The target is a bacterial acyl-CoA thioesterase, an enzyme that hydrolyzes acyl-CoA thioesters. The site lies where a helix meets the exposed edge of a β-sheet.

Target sequence: MSQTRTASIDVEVRYAETDQMGVVHHAVYPVWFELARTRLCEETGFHYAEIENLGYRLMVTGLTLDYRSPARYGDTVSVLCHISRLGSRGVVFAYEIRRGDRQLASGTTTHVWIQASSNRPCRIPEDLEDPFRRLAGKSPRHSRDAPNSIVAESRQ

The starting design is a 63-residue minibinder: MRPMRIRMEKDPDGDVFAEGDPDEVARFLRELAKSGDPEFKEFVEKFLEELKKRKREREERRR

Computed backbone of the complex, before any changes:
């Protein structure tokens, strides 16, 4: 059984991201999550722009954050991202923000696949299914034409 | 800084909720929408529309 892949990036806290006390604004953390998520998704072999060129995008439908300790101007923090749940129509990413060995915050983002031409929910693009399964620590479906029930796939 | 939890989700059944101090959540949403990230701006706008819709529906049921 493969392990879930974790991406990690280092972020130097910028002055503009902080309040008068040098504390990072809470709404900055989701932007940091996005940077780490983008790094993780690049491991599929597709940059986000390339996914959009295929006619698909991930739309955020949920966000959770737990703030434990502040990040401050002058800190360099590590932002970690992995897939905590992968389904046929959506994905949940989990995040951790650390300063050294100390966790400062954690959170999740929930996404659904959207077909850009219709702006409607859809299944994960076929070309991305095994790459995303690998990130989530799941086995591939054994072929490029992974077995599907003909009837089951007619529903959407 | 004291621990704080914010949770904003829309589930498959269309239910929407926000958890946290109302003033902190409101400030967070305004700041997130202004972050310059289009994906979060879209999220905030859709989330707020759904919350307003649910508030109207609850008020209509109380009449």
């Amino acid at each position: 059984m493969s392990q879930t892949r974790t991406a990690s990036i280092d972020v130097e806290v910028r002055y503009a991201e902080t309040d008068q006390m040098g504390v990072v604004h809470h709404a900055v953390y989701p932007v940091w999550f996005e940077l780490a998520r983008t790094r993780l998704c690049e491991e599929t072999g597709f940059h986000y722009a390339e996914i959009e060129n295929l006619g698909y995008r991930l739309m955020v439908t949920g966000l959770t954050l737990d703030y434990r300790s502040p990040a401050r101007y002058g800190d360099t923090v590590s932002v970690l991202c992995h897939i905590s749940r992968l389904g046929s129509r959506g994905v949940v990413f989990a995040y951790e923000i650390r300063r050294g060995d100390r966790q400062l915050a954690s959170g999740t983002t929930t996404h659904v696949w959207i077909q850009a031409s219709s702006n409607r929910p859809c299944r994960i693009p076929e070309d991305l299914e095994d790459p995303f399964r690998r990130l989530a620590g799941k086995s591939p479906r054994h072929s490029r034409d992974a077995p599907n029930s003909i009837v089951a796939e007619s529903r959407q | 800084m004291r621990p704080m939890r914010i949770r904003m989700e829309k589930d498959p059944d269309g239910d929407v909720f926000a958890e946290g101090d109302p003033d902190e959540v409101a400030r967070f949403l305004r700041e997130l929408a202004k972050s310059g990230d289009p994906e979060f701006k879209e999220f905030v706008e859709k989330f707020l529309e759904e919350l307003k819709k649910r508030k109207r529906e609850r008020e209509e049921r109380r009449r």

The target's helix contributes His26, Ala27, Pro30, Glu34 and Arg37, and its edge strand runs from Leu58 to Tyr67. The binder faces them with its first strand and both helices. All structures, and all judgments of whether binding rises, falls or holds, come from computation rather than experiment. Mutations always refer to the binder.

The first variant combines R7L, E39L and E42N. The binder's Arg7 only grazes the target, while its Glu39 and Glu42 form salt bridges with target Arg37 and Arg57. Bearing these substitutions, the binder is predicted to bind much less strongly. Leu39 makes only glancing contacts and Asn42 has no steady partner, so losing both bridges without compensation may be the cost.

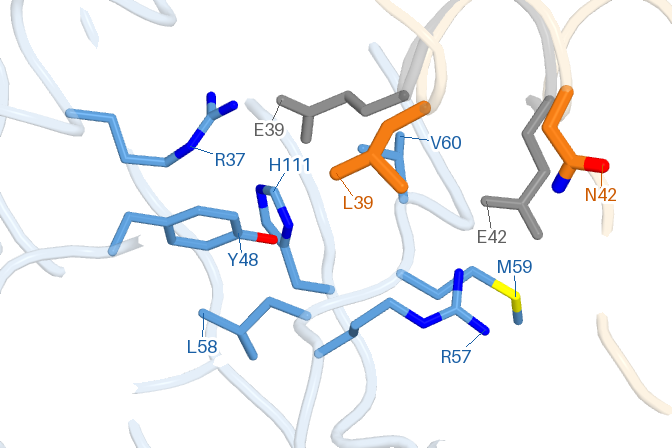
E39L and E42N near target Arg37, Arg57 and Val60, with old side chains gray, new ones orange and target residues blue. Here and below, any dashes link polar atoms that lie close in one sampled model; only those that persist from model to model count as bonds in the text.

R5K and F40Y alter the binder's Arg5, which pairs with target Asp66, and its Phe40, which rests on Pro30 and Val60. If the binder takes on both, its engagement will likely be enhanced, and this becomes the best design so far. Lys5 trades the salt bridge for contact with target Thr64. Tyr40 stays against Pro30 and hydrogen-bonds to its backbone, a plausible gain from adding a hydroxyl to the ring.

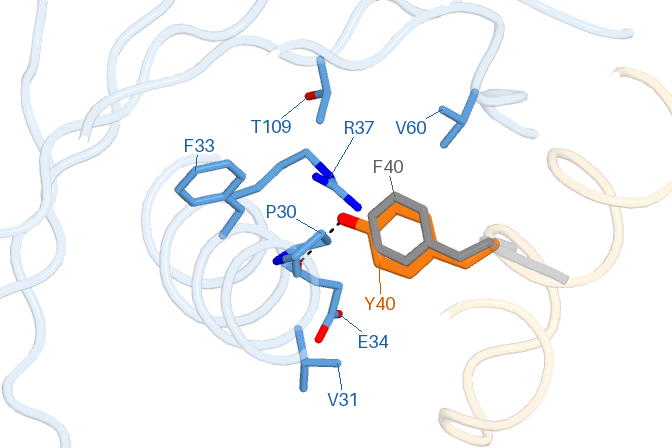
F40Y beside target Pro30, Glu34 and Val60.

Next come E31D, D37T, Y40Q and E42L. In the binder, Glu31 brushes target Ala27, Asp37 sits near the like-charged Glu34, Tyr40 bonds to Pro30, and Glu42 pairs with Arg57. Versus the best design so far, the variant is modelled to bind far worse. The pose shifts and Leu42 loses contact. Thr37 hydrogen-bonds to Glu34 and Gln40 keeps the Pro30 bond, which suggests that polar bonds cannot offset losing the ring and the salt bridge together.

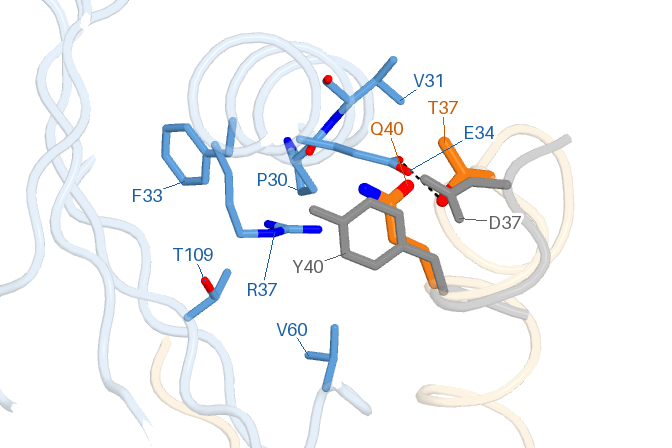
Y40Q and D37T near target Pro30, Val31 and Glu34.

M4F, M8F and E19S replace the binder's Met4 and Met8, whose backbones pair with target Leu65 and Thr61, and its Glu19, which has no steady contact. Computationally, this variant compares very unfavorably with the best design so far. The binder's strand slides two residues along the target's edge, pairing Phe4 with Tyr67 and Phe8 with Leu63. These contacts look reasonable and do not explain the loss.

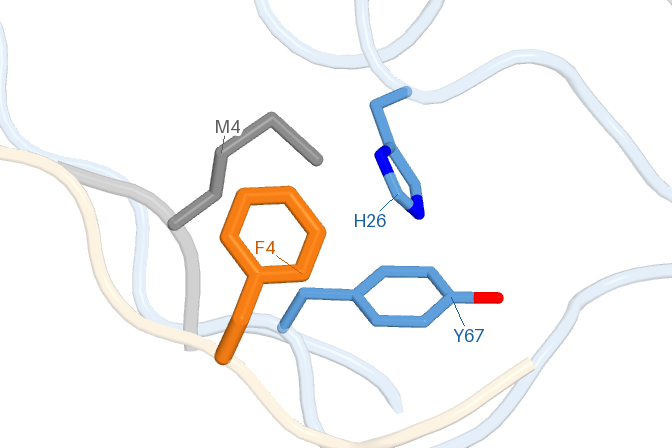
M4F beside target His26 and Tyr67, with the old binder laid onto the new pose.

Another variant carries K5M, M8Q, F28S and E39V. The binder's Lys5 and Met8 lie along the target's strand, Phe28 spans His26, Ala27, Pro30, Leu63 and Leu65, and Glu39 pairs with Arg37. The set is predicted to reduce affinity sharply. No reliable binding mode emerges, perhaps because two hydrophobic side chains turn polar just as a salt bridge disappears.

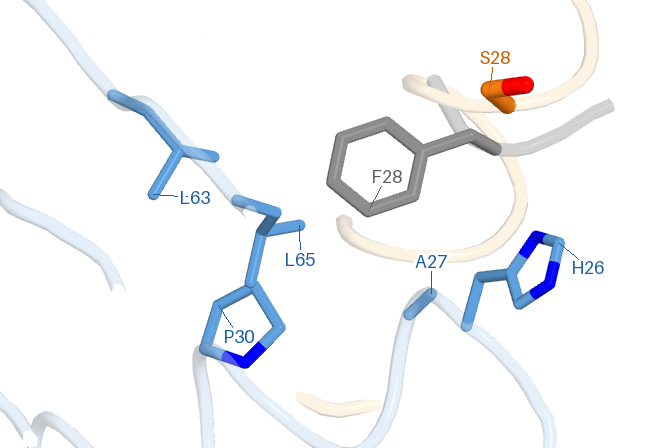
F28S near target His26, Pro30 and Leu65, with the variant laid onto the earlier pose.

F28L, D37G and F43S change the binder's broadly packed Phe28, its Asp37 beside target Glu34, and its Phe43, which covers Val60 through Leu63. The computed verdict is strongly destabilizing for binding. In a shifted pose, Leu28 retains part of the old footprint and Gly37 bonds to Glu34 through its backbone. Ser43 reaches only Val60, and uncovering the strand is a likely cost.

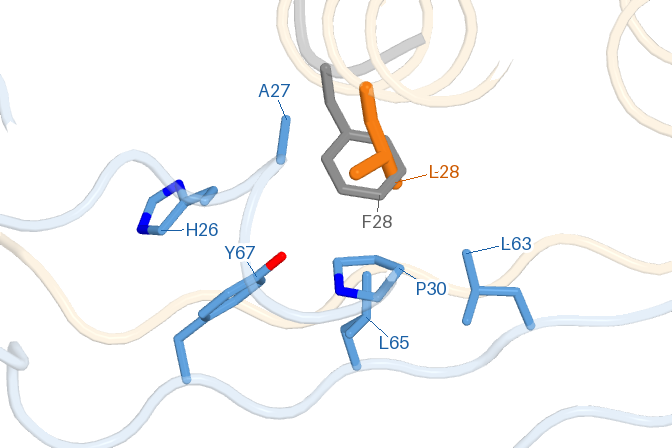
F28L among target Ala27, Pro30 and Leu65.

D37K, Y40W and F43S together alter the binder's Asp37 near target Glu34, Tyr40 at Pro30, and Phe43 on the edge strand. With them, the binder is expected to bind much more weakly. The model finds no dependable pose. Lysine should suit the acidic neighbor, but tryptophan may crowd the helix, and serine again removes the ring at 43.

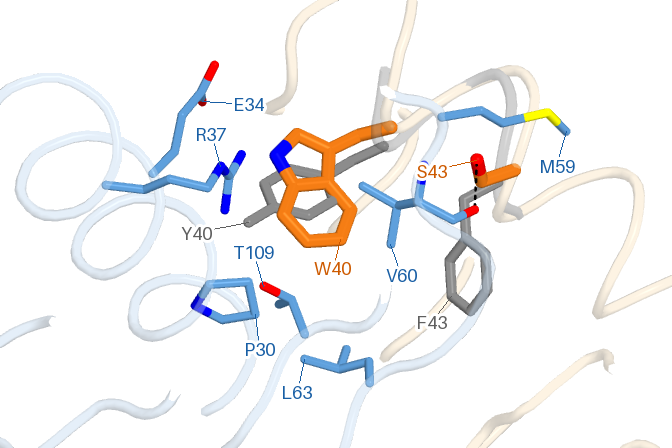
Y40W and F43S near target Pro30, Val60 and Leu63.

Y40F and E42D remove the hydroxyl that bonds to target Pro30 and shorten the side chain that reaches Arg57. The binder's engagement will likely be impaired. The pose shifts, Phe40 sits on Pro30 and Val60 without a hydrogen bond, and Asp42 finds no steady partner. This fits a useful role for the hydroxyl, though the shorter acid could also be responsible.

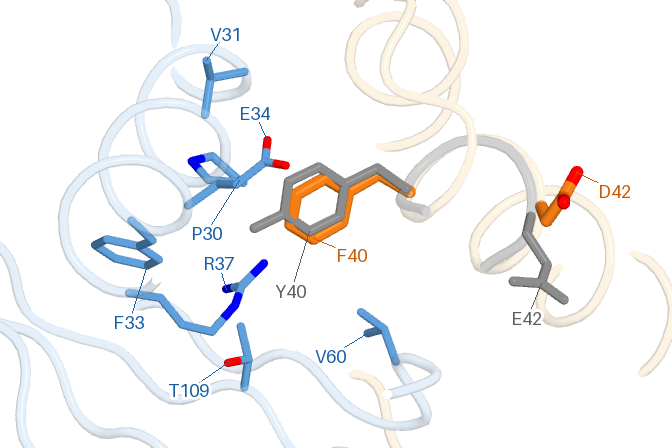
Y40F and E42D, shown with target Pro30, Arg37 and Val60.

R7M, E31L, E39L and F43Y change two light contacts, the binder's Arg7 and Glu31, along with Glu39 at target Arg37 and Phe43 on the strand. Against the best design so far, modelled binding is far worse. The complex cannot be placed with confidence. Leucine cannot hydrogen-bond to Arg37, and a hydroxyl at 43 may not fit.

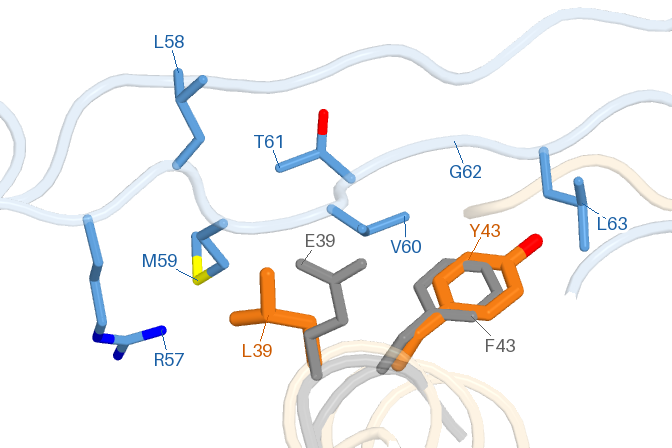
F43Y and E39L along target Leu58 to Leu63.

The next variant combines M1G, A26L, F28V and E39Q. The binder's Met1 touches target His26 and Tyr67, Ala26 has no steady contact, Phe28 bridges helix and strand, and Glu39 pairs with Arg37. Computationally, it compares favorably and becomes the best design so far. The strand slides, pairing binder Met4 with target Tyr67. Gly1 makes little contact, Leu26 none that is steady, and Val28 keeps only Ala27. Gln39, however, hydrogen-bonds to Arg37 and His111, lies against Tyr48 and Leu58, and pairs its backbone with Val60. An amide both donates and accepts hydrogen bonds, so this network may explain the gain, though the mutation is not isolated.

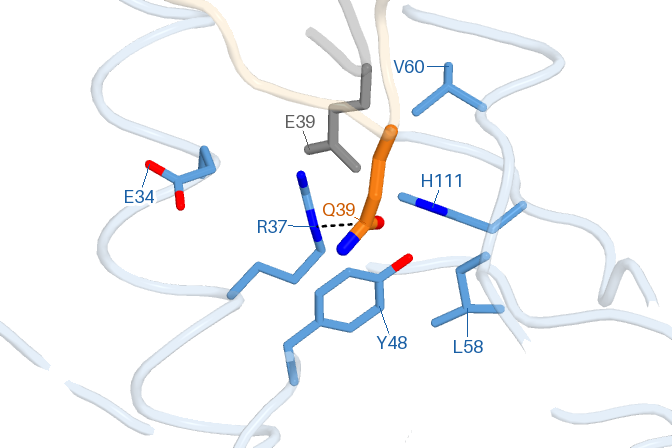
E39Q among target Arg37, Tyr48, Leu58, Val60 and His111.

K5P, E31K and F43W replace the binder's Lys5, now against target Asp66, its Glu31 on Ala27, and its Phe43 over the strand. They are predicted to reduce affinity greatly. No credible pose results. Proline lacks a backbone NH and tends to disrupt strands, while tryptophan may be too large at 43.

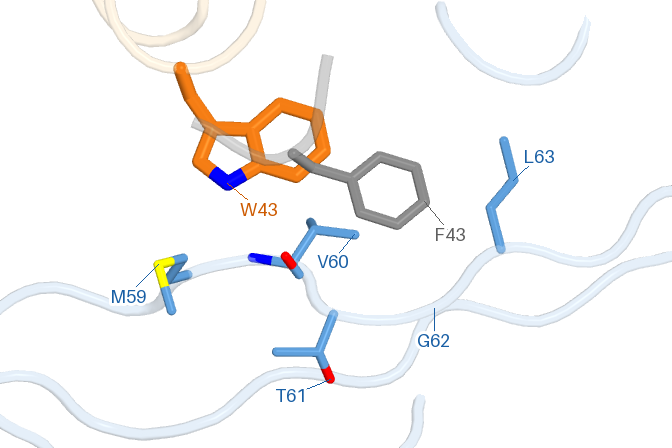
F43W over target Val60 to Leu63, with the variant laid onto the earlier pose.

D37H, Q39N and E42R alter the binder's Asp37, now paired with target Arg37, its Gln39 network, and its Glu42 bridge to Arg57. The computed effect on binding is destabilizing. His37 touches Val31, the shorter Asn39 bonds to Glu34 and Tyr48 instead of Arg37 and His111, and Arg42 faces a like charge in Arg57. Each could contribute.

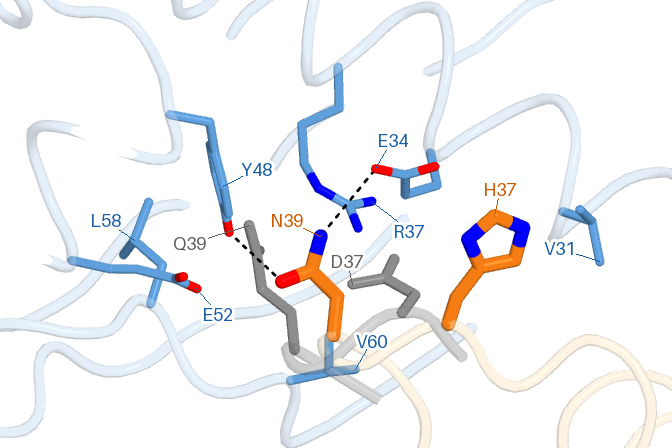
Q39N and D37H near target Val31, Glu34, Arg37 and Tyr48.

M8F, E24V, Q39E and F43L change the binder's Met8 on target Leu63, Glu24 bonded to His26, Gln39 at Arg37 and His111, and Phe43 on the strand. This binder is predicted to bind much less strongly. Phe8 keeps the old contacts, but Val24 loses the hydrogen bond, Glu39 forms a salt bridge with Arg37 while giving up His111 and Leu58, and Leu43 hardly reaches the strand. The thinner contacts at 39 and 43 are plausible causes.

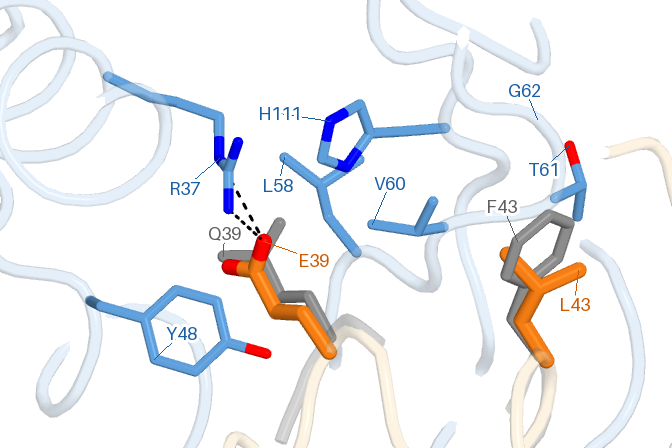
Q39E and F43L near target Arg37, Val60, Thr61 and His111.

P3E and E42Q replace the binder's Pro3, which skims target Tyr67 and Arg68, and its Glu42, which contacts Arg57 and Met59. Engagement will likely be preserved, and the mutations are not carried forward. Glu3 lies against Arg68, and Gln42 keeps Met59 without the salt bridge. That bridge appears dispensable here, unless Glu3 compensates.

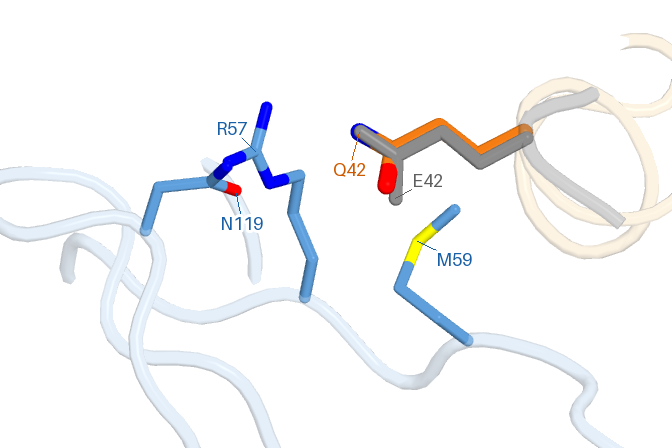
E42Q beside target Arg57 and Met59.

E31D and L32F alter the binder's Glu31 on target Ala27 and its Leu32 on Pro30. Relative to the best design so far, predicted binding is far worse. Asp31 keeps Ala27 and Phe32 adds Ala27 and Leu63, but the binder's Glu24 and Val28 lose their hold on His26 and Ala27. The larger ring may push that end of the helix away.

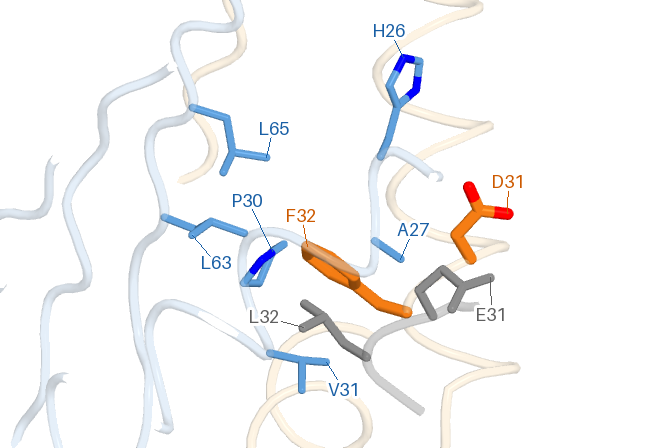
L32F and E31D near target Ala27, Pro30 and Leu63.

M8K and Y40H change the binder's Met8, which lies on target Leu63, and its Tyr40, which contacts Pro30 and Val60. Computationally, the pair compares very unfavorably. No trustworthy pose is found. Lysine would bring a charge to a hydrophobic contact, and histidine may be too short to replace tyrosine.

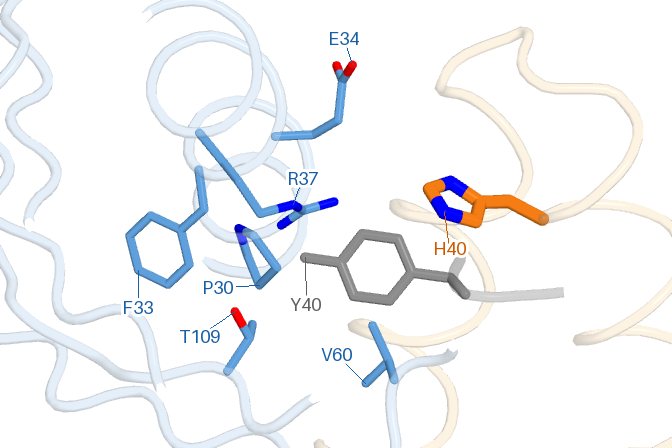
Y40H near target Pro30 and Val60, with the variant laid onto the earlier pose.

R2E, M4F and E24K replace the binder's Arg2, which grazes target Tyr67, its Met4 against His26 and Tyr67, and its Glu24, bonded to His26. They are predicted to enhance affinity and are carried forward. Glu2 remains peripheral, Lys24 bonds to His26 through its backbone, and the binder's Arg27 gains contact with His26. Phe4 keeps methionine's partners and may fit better between their two rings. M4F also appears in an earlier, poorly faring variant, so any benefit probably depends on context.

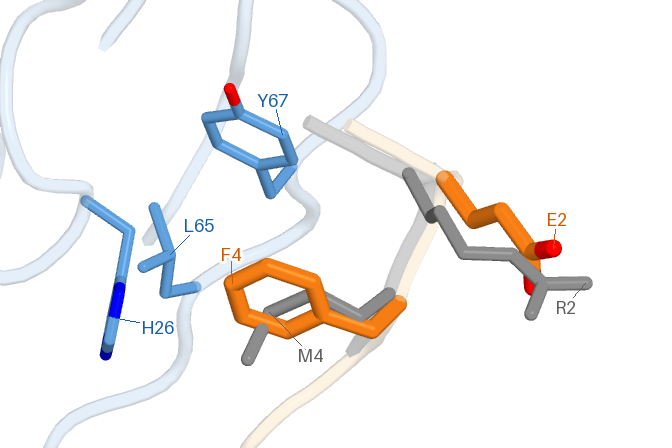
M4F and R2E near target His26, Leu65 and Tyr67.

This variant is the best design overall and is predicted to bind far better than the start. It carries M1G, R2E, M4F, R5K, E24K, A26L, F28V, E39Q and F40Y.

Final sequence: GEPFKIRMEKDPDGDVFAEGDPDKVLRVLRELAKSGDPQYKEFVEKFLEELKKRKREREERRR

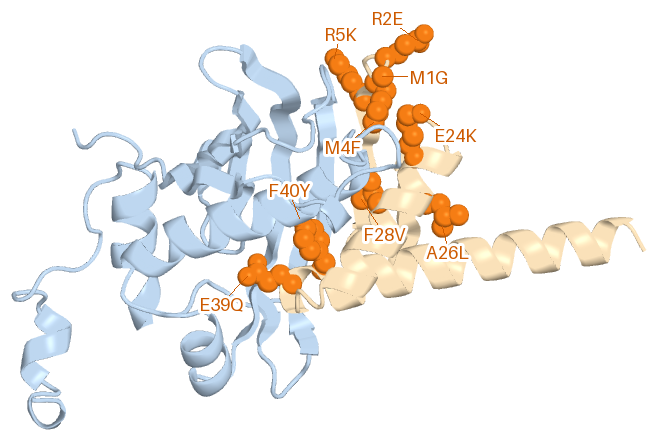
The final complex, with the target pale blue, the binder pale orange and side chains that differ from the start as orange spheres.

The predictions favor a binder that extends the target's sheet, pairing the backbones of binder residues 4, 6, 8 and 10 with target Tyr67, Leu65, Leu63 and Thr61. That register also occurs in weaker variants, so it is not sufficient alone. The strand carries hydrophobic side chains: Phe4 against His26 and Tyr67, Ile6 on Leu65, and Met8 on Leu63.

On the binder's second helix, the predictions favor glutamine at 39 to reach target Arg37 and His111, tyrosine at 40 to bond to the Pro30 backbone, and phenylalanine at 43 to cover Val60 through Leu63. Position 42 accepts glutamate or glutamine against Met59. On the first helix, valine suffices at 28 and leucine suits 32, while Asp37 in the loop pairs with target Arg37.

The changes to avoid, on these predictions, are replacing the binder's Met8, Tyr40 or Phe43, shortening 39 or making it hydrophobic, enlarging 32, putting proline in the strand, and placing a positive charge at 42. Every variant combines several mutations, so these preferences are inferences from groups of changes.